The starting design is a 72-residue minibinder modelled against an SprT-like family protein from Kitasatospora.

Target sequence: MTGNVVLNPEGPYFLRRKVARLLPDAARTVERHMRETLPPTTVRLAHPSEFGPAVLAAADASASLWRTTLVNTLHRRLARDAQGLTVPTHDGGALVLLHIAAVRDPDQLHTVLIHELVHAVQMGRPSIAANALARTRHALGNEHRNRRWLADHDASVDRDEDEAYRIEHLLCVA

Starting binder: MDGYFKFTPAQQEVRERLLRRLEAYRAEGSPDARREAERLSEEIFEIRRENHRRRRQAFLLEEAFLLGDADR

Backbone model:
Amino acid sequence: MTGNVVLNPEGPYFLRRKVARLLPDAARTVERHMRETLPPTTVRLAHPSEFGPAVLAAADASASLWRTTLVNTLHRRLARDAQGLTVPTHDGGALVLLHIAAVRDPDQLHTVLIHELVHAVQMGRPSIAANALARTRHALGNEHRNRRWLADHDASVDRDEDEAYRIEHLLCVA
Amino acid sequence: MDGYFKFTPAQQEVRERLLRRLEAYRAEGSPDARREAERLSEEIFEIRRENHRRRRQAFLLEEAFLLGDADR
Repeated sequence: MTGNVVLNPEGPYFLRRKVARLLPDAARTVERHMRETLPPTTVRLAHPSEFGPAVLAAADASASLWRTTLVNTLHRRLARDAQGLTVPTHDGGALVLLHIAAVRDPDQLHTVLIHELVHAVQMGRPSIAANALARTRHALGNEHRNRRWLADHDASVDRDEDEAYRIEHLLCVA
Repeated sequence: MDGYFKFTPAQQEVRERLLRRLEAYRAEGSPDARREAERLSEEIFEIRRENHRRRRQAFLLEEAFLLGDADR
């Protein structure tokens, strides 16, 4: 829990305690393996309805009520299947959202943490966080990005996901 | 979207079967067993990667539909 990673104090005490026990070693393991440091990272337990608002708050983004509602609906639907999500924060850090049900499953929690902490490290790389924030602002109608930029961004995200799944596999399956 | 998606029960069963086989080959340790373990390890990785790719594409399609994306 020292260094650049903190656990947000929100959420049920016993679940936060589980995460707090795993988080320091998971963060050290990811940084050691990748040979990169985590940016300032907040880990937060979240219910499905909190994912959308948290993503918007992290980006310091505003939108019409209608677009905000749609983005929140999309993230609520995402959260039905998602165990975690990592997004950049507007202030140069990362926010890791852990689905509260995933925290209850101790066999999966470590794996989800490793995976999401890889993404947090990636958010510290040149342009990765800025592009992710631009993509969010584009979805909200606050910033225009053309089709080529969106395709290039999607390819970049695919490469980052491949890296995260590969590292998770090496650290958790091997 | 940098999420972690849970498996369906059927996918989880396939994954667990492959992990058991992987463990068995690693315990054997012969050169042939190591090659099979590596192949199985890659197959396990690909299952997770493909599940994510499908879920991400579904999310992006729904986003474009609901938000009436003017950039299409």

The binder's N-terminal strand pairs with the target's strand at Gln83 and Gly84. Its second helix runs from the target's His169 and Tyr165, past several acidic side chains, to Leu74 and Leu78. All structures here, and all verdicts on binding, are computed rather than measured.

## Mutant 1: R55Y

The binder's Arg55 forms a salt bridge with the target's Asp81. R55Y appears to leave predicted binding unchanged, so we keep the starting design. Tyrosine still rests against Asp81, suggesting that the charge pair is dispensable.

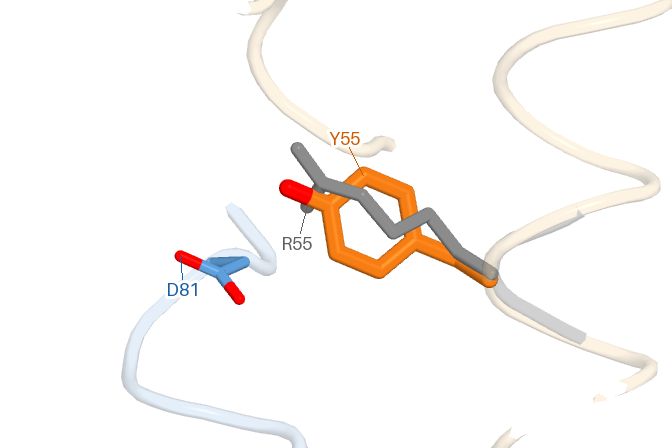
R55Y beside the target's Asp81, with the old side chain gray, the new one orange and target residues blue. Each close-up shows one of several predicted models, with close polar atoms joined by dashes; a bond that most other predictions lack is treated as absent in the text.

## Mutant 2: S41D

The binder's Ser41 hydrogen-bonds to the target's His169. Against the running best, S41D is predicted to be equivalent. Aspartate loses the backbone bond but keeps a side-chain bond to the histidine, which may suffice.

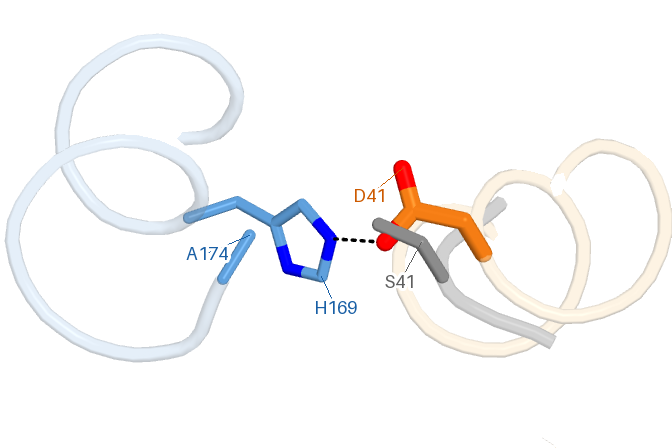
S41D with the target's His169 and Ala174.

## Mutant 3: D71N

Asp71, in the binder's tail, only grazes the target's Arg147. With D71N, the binder is expected to bind about as strongly. Asparagine merely brushes the target's Leu150, so the position probably contributes little.

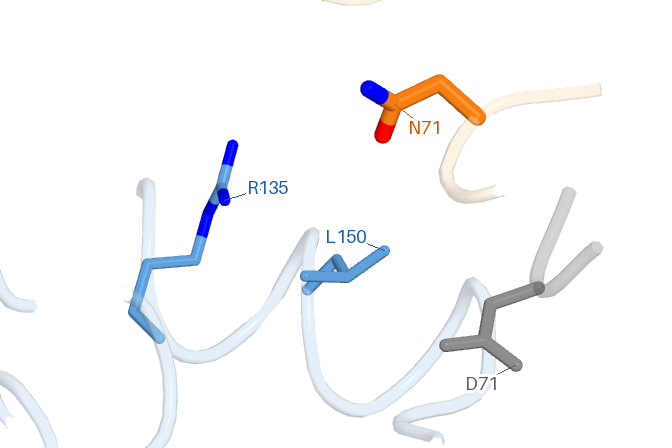
D71N, with the old binder laid onto the new pose, near the target's Arg135 and Leu150.

## Mutant 4: D2Y+K6R

The binder's Asp2 lies against the target's His119 and the like-charged Glu161, while its Lys6 touches Asp81 and Gln83. The binder bearing D2Y+K6R far outperforms the running best in the prediction and replaces it.

Tyr2 reaches across the target's His119, Met123 and Val157, hydrogen-bonds to Asp160 and pairs its backbone with Thr86. Arg6 adds a bond to the target's Arg80 backbone. Relieving repulsion, covering hydrophobic surface and extending the strand pairing could all help, though neither mutation is tested alone.

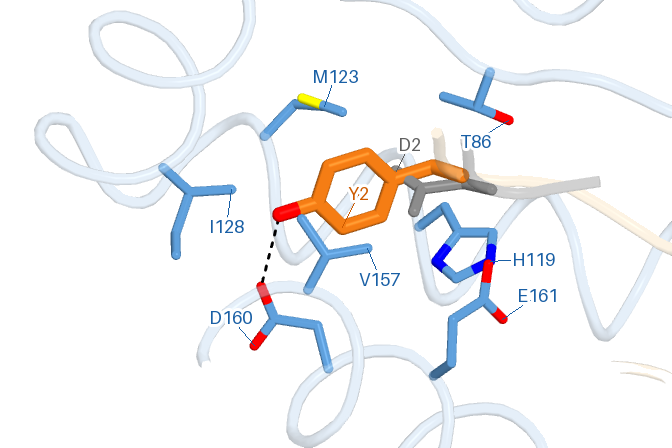
D2Y among the target's Thr86, His119, Met123, Val157, Asp160 and Glu161.

## Mutant 5: Y4F+E62K

The binder's Tyr4 pairs with the target's strand and touches Thr111, Val112 and His115; its Glu62 bridges to Arg77. Introducing Y4F+E62K leaves predicted affinity about the same. Phe4 keeps the tyrosine's contacts, and Lys62 stays on the target's Leu74 despite facing a like charge. Neither the hydroxyl nor the bridge seems essential.

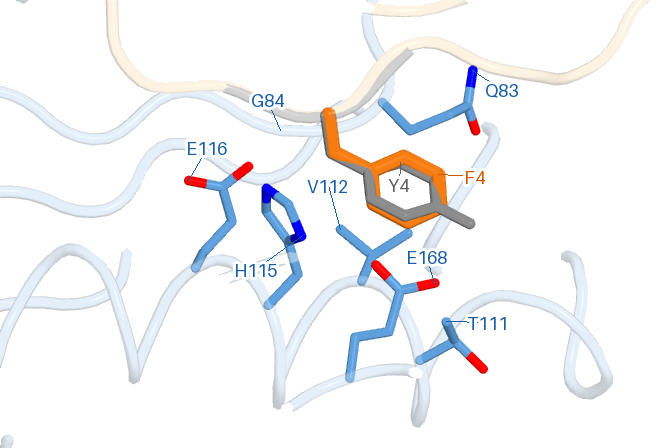
Y4F with the target's Gln83, Val112, His115 and Glu116.

## Mutant 6: G3I+Y4D+D71S

The binder's Gly3 makes backbone bonds to the target's His115 and Glu161, Tyr4 leans on Val112 and His115, and Asp71 skims His144 and Arg145. G3I+Y4D+D71S appears to have no net effect on predicted binding.

Ile3 gains the target's Leu78 and Leu85. Asp4 keeps the strand pairing but sits near the acidic Glu116 and Glu168, and Ser71 has no lasting contact. A hydrophobic gain may be offsetting an electrostatic cost.

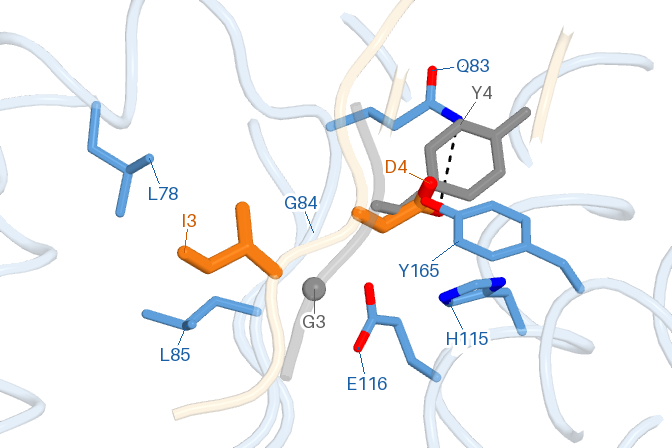
G3I+Y4D with the target's Leu78, Gln83, Leu85, His115 and Glu116.

## Mutant 7: G68Y

The binder's Gly68 makes no persistent contact with the target. G68Y is computed to be equivalent to the running best. The ring finds no partner either, which probably explains the indifference.

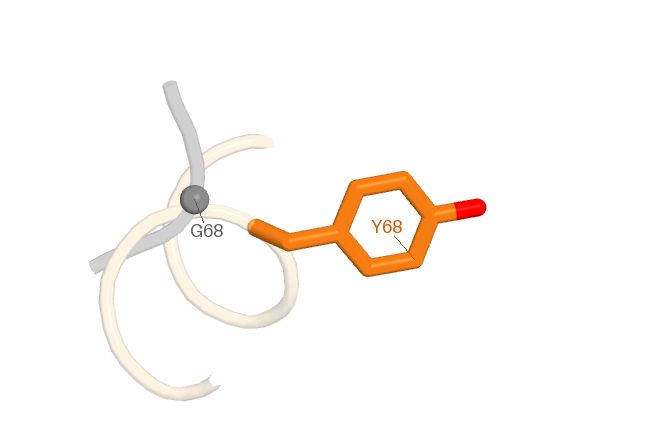
G68Y, with no target residue close enough to draw.

## Mutant 8: Y2V+R6H+E42A

The binder's Tyr2 spans the target's His119, Met123 and Val157, Arg6 bonds to the Arg80 backbone, and Glu42 bridges to Arg166. With Y2V+R6H+E42A, the binder is expected to bind less strongly, and we keep the running best.

Val2 touches only Glu161 and no longer pairs with Thr86. His6 loses Arg80, and Ala42 loses the bridge. Valine is plausibly too short for the tyrosine's site, but any of these mutations could contribute.

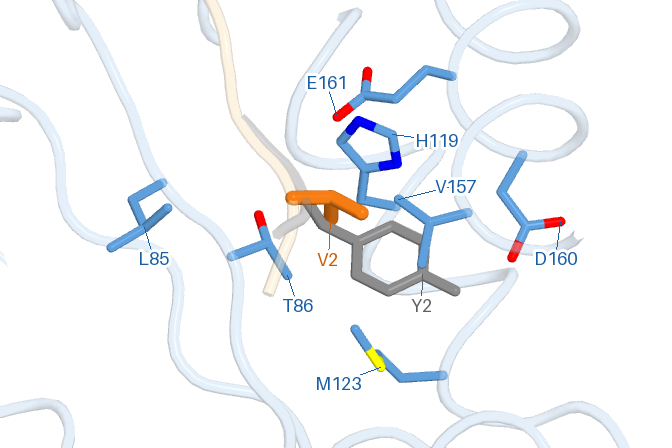
Y2V among the target's Thr86, His119, Met123, Val157 and Glu161.

## Mutant 9: Y4N

The binder's Tyr4 lies against the target's Gln83, Thr111, Val112 and His115. The binder bearing Y4N outperforms the running best in the prediction and takes its place.

Asn4 retains the strand pairing and His115, while the neighbouring Gly3 gains a backbone bond to the target's His119. A smaller residue may let the strand settle without bringing aspartate's charge, though the contacts explain the gain only partly.

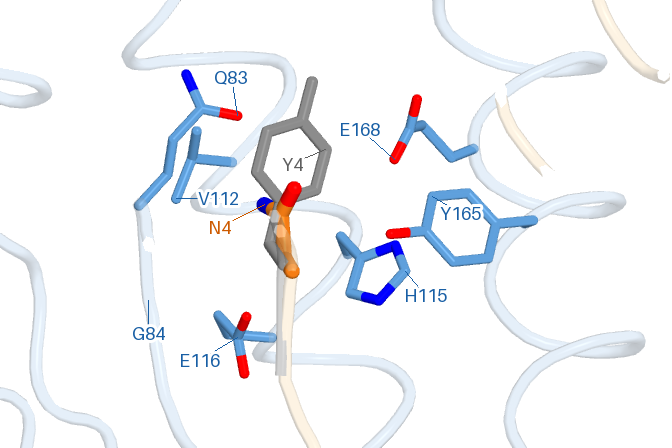
Y4N with the target's Gln83, Gly84, Val112, His115 and Glu116.

## Mutant 10: R26L+H52M+R55K

The binder's Arg26 bonds to the target's Val173 backbone, His52 bonds to Glu161 and Tyr165, and Arg55 bridges to Asp81. Introducing R26L+H52M+R55K leaves predicted affinity much as it was. Leu26 loses contact, Met52 still leans on Tyr165, and Lys55 preserves the bridge. The lost hydrogen bonds seem expendable.

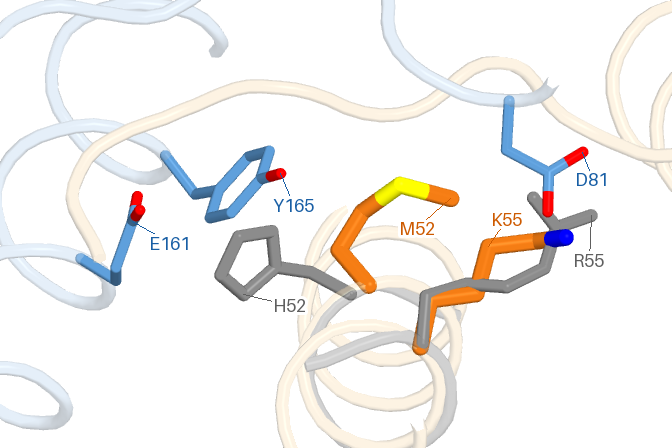
H52M+R55K with the target's Asp81, Glu161 and Tyr165.

## Mutant 11: G3V+F45Y+R56Y

The binder's Gly3 offers only backbone bonds. Its Phe45 lies across the target's Tyr165, Arg166 and His169, and Arg56 touches Val157 while bridging to Asp154 and Asp158. G3V+F45Y+R56Y appears to improve predicted binding and becomes the running best.

Val3 trades the backbone bonds for contact with the target's Leu78 and Leu85. Tyr45 keeps the same neighbours, and Tyr56 holds Val157 without the bridges. Valine suits a strand and may help by burying the leucines, but isoleucine reached them in mutant 6 without net gain, so the credit stays with the combination.

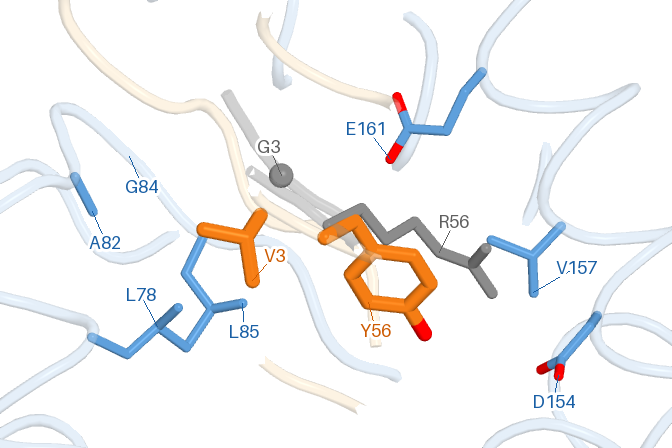
G3V+R56Y with the target's Leu78, Leu85, Asp154 and Val157.

## Mutant 12: L60M+L66Y+D69N

The binder's Leu66 rests on the target's Leu74, while Leu60 grazes Arg135 and Asp154, and Asp69 grazes His138. L60M+L66Y+D69N is predicted to match the running best. Tyr66 still meets Leu74 and the others remain peripheral, so the larger side chain apparently adds little.

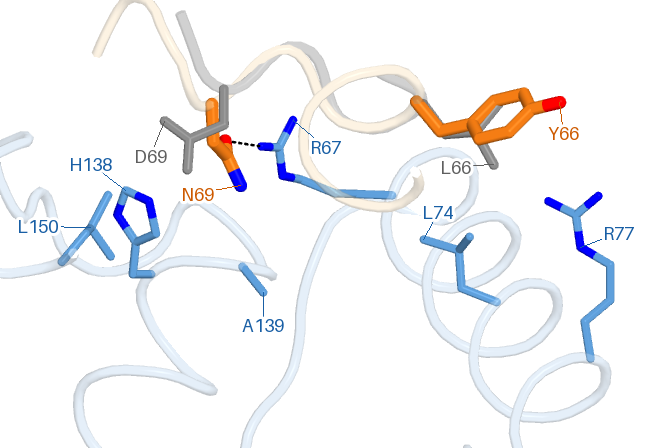
L66Y+D69N with the target's Leu74, Arg77 and His138.

## Mutant 13: Y45Q

The binder's Tyr45 covers the target's Tyr165, Arg166 and His169. With Y45Q, the binder is expected to bind less strongly, so tyrosine stays. Glutamine touches only His169, and the nearby bridge from the binder's Glu42 to Arg166 disappears. A broad ring is probably needed to span this surface.

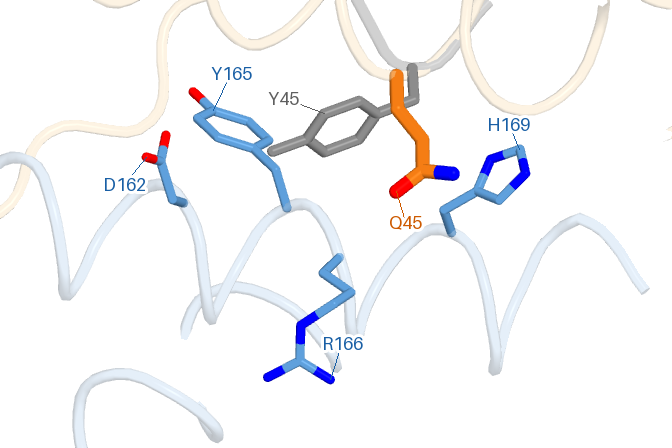
Y45Q facing the target's Tyr165, Arg166 and His169.

## Mutant 14: D69N

The binder's Asp69 has only a glancing contact with the target's His138. The binder bearing D69N alone performs like the running best in the prediction. Asparagine has no stable partner, consistent with a tail that contributes little.

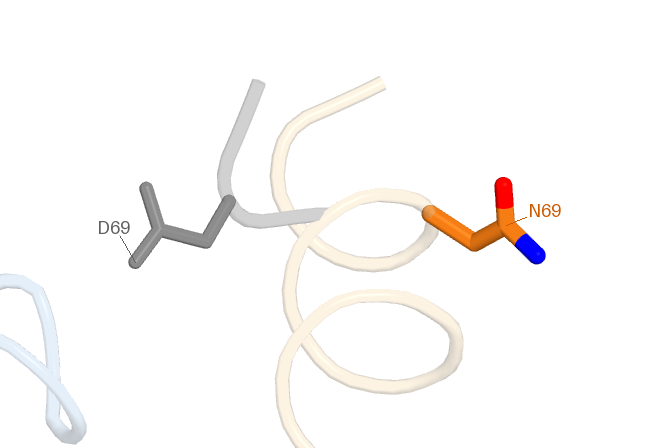
D69N, with the old binder laid onto the new pose and no target residue close enough to draw.

## Mutant 15: S41N

The binder's Ser41 bonds to the target's His169 through backbone and side chain. Introducing S41N leaves predicted affinity essentially unchanged. Asparagine preserves that bonding, so several small polar residues seem to serve here.

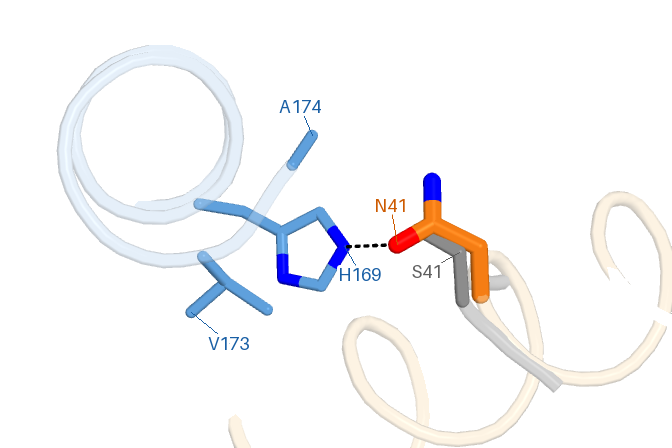
S41N with the target's His169, Val173 and Ala174.

## Mutant 16: Y45M+Y56V

The binder's Tyr45 spans the target's Tyr165, Arg166 and His169, and its Tyr56 rests on Val157. Y45M+Y56V appears to impair predicted binding severely and is not kept.

Met45 retains only Arg166, and Val56 falls out of contact. As with glutamine, a flexible chain seems a poor substitute for the ring at 45, although the mutations' shares of the loss cannot be separated.

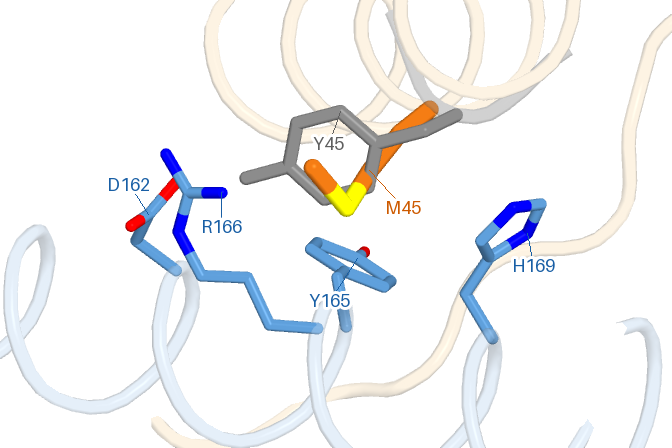
Y45M facing the target's Tyr165, Arg166 and His169.

## The final design

The overall best is mutant 11, carrying D2Y+G3V+Y4N+K6R+F45Y+R56Y. It is predicted to bind far better than the starting design, with a confidently modelled interface.

Final binder: MYVNFRFTPAQQEVRERLLRRLEAYRAEGSPDARREAERLSEEIYEIRRENHRRRYQAFLLEEAFLLGDADR

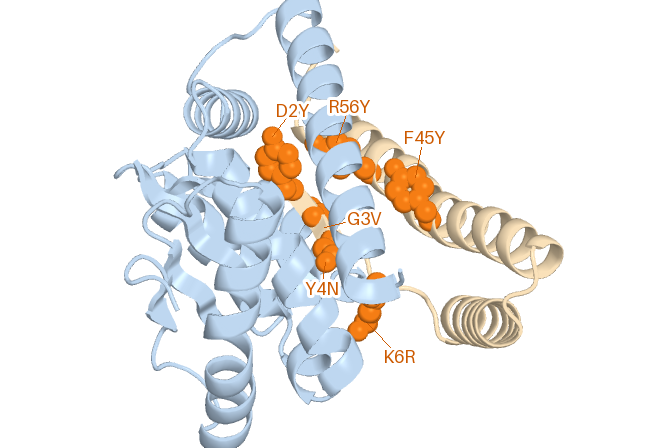
The final complex, with the target pale blue, the binder pale orange and side chains that differ from the start as orange spheres.

## What this target wants

The predictions favor a binder strand paired with the target's Gln83, Gly84 and Thr86. Along it, they favor tyrosine at 2, reaching Met123, Val157 and Asp160, and a small, neutral asparagine at 4. Valine at 3, against Leu78 and Leu85, and arginine at 6, near Arg80, also belong to improved combinations.

On the binder's helix, they favor an aromatic ring at 45 across the target's Tyr165, Arg166 and His169, and probably a long or bulky residue at 56 to reach Val157. The binder's Phe5, Phe59 and Leu67 maintain contacts around the target's Leu70, Leu74 and Leu78, but are untested. Position 41 accepts small polar residues, while the salt bridges at 55 and 62 and the tail positions tried seem to matter little.

The modelled results argue against losing the ring at 45 and, less directly, against short side chains at 2 or 56 and acidic ones at 2 or 4, where the target's own carboxylates lie close.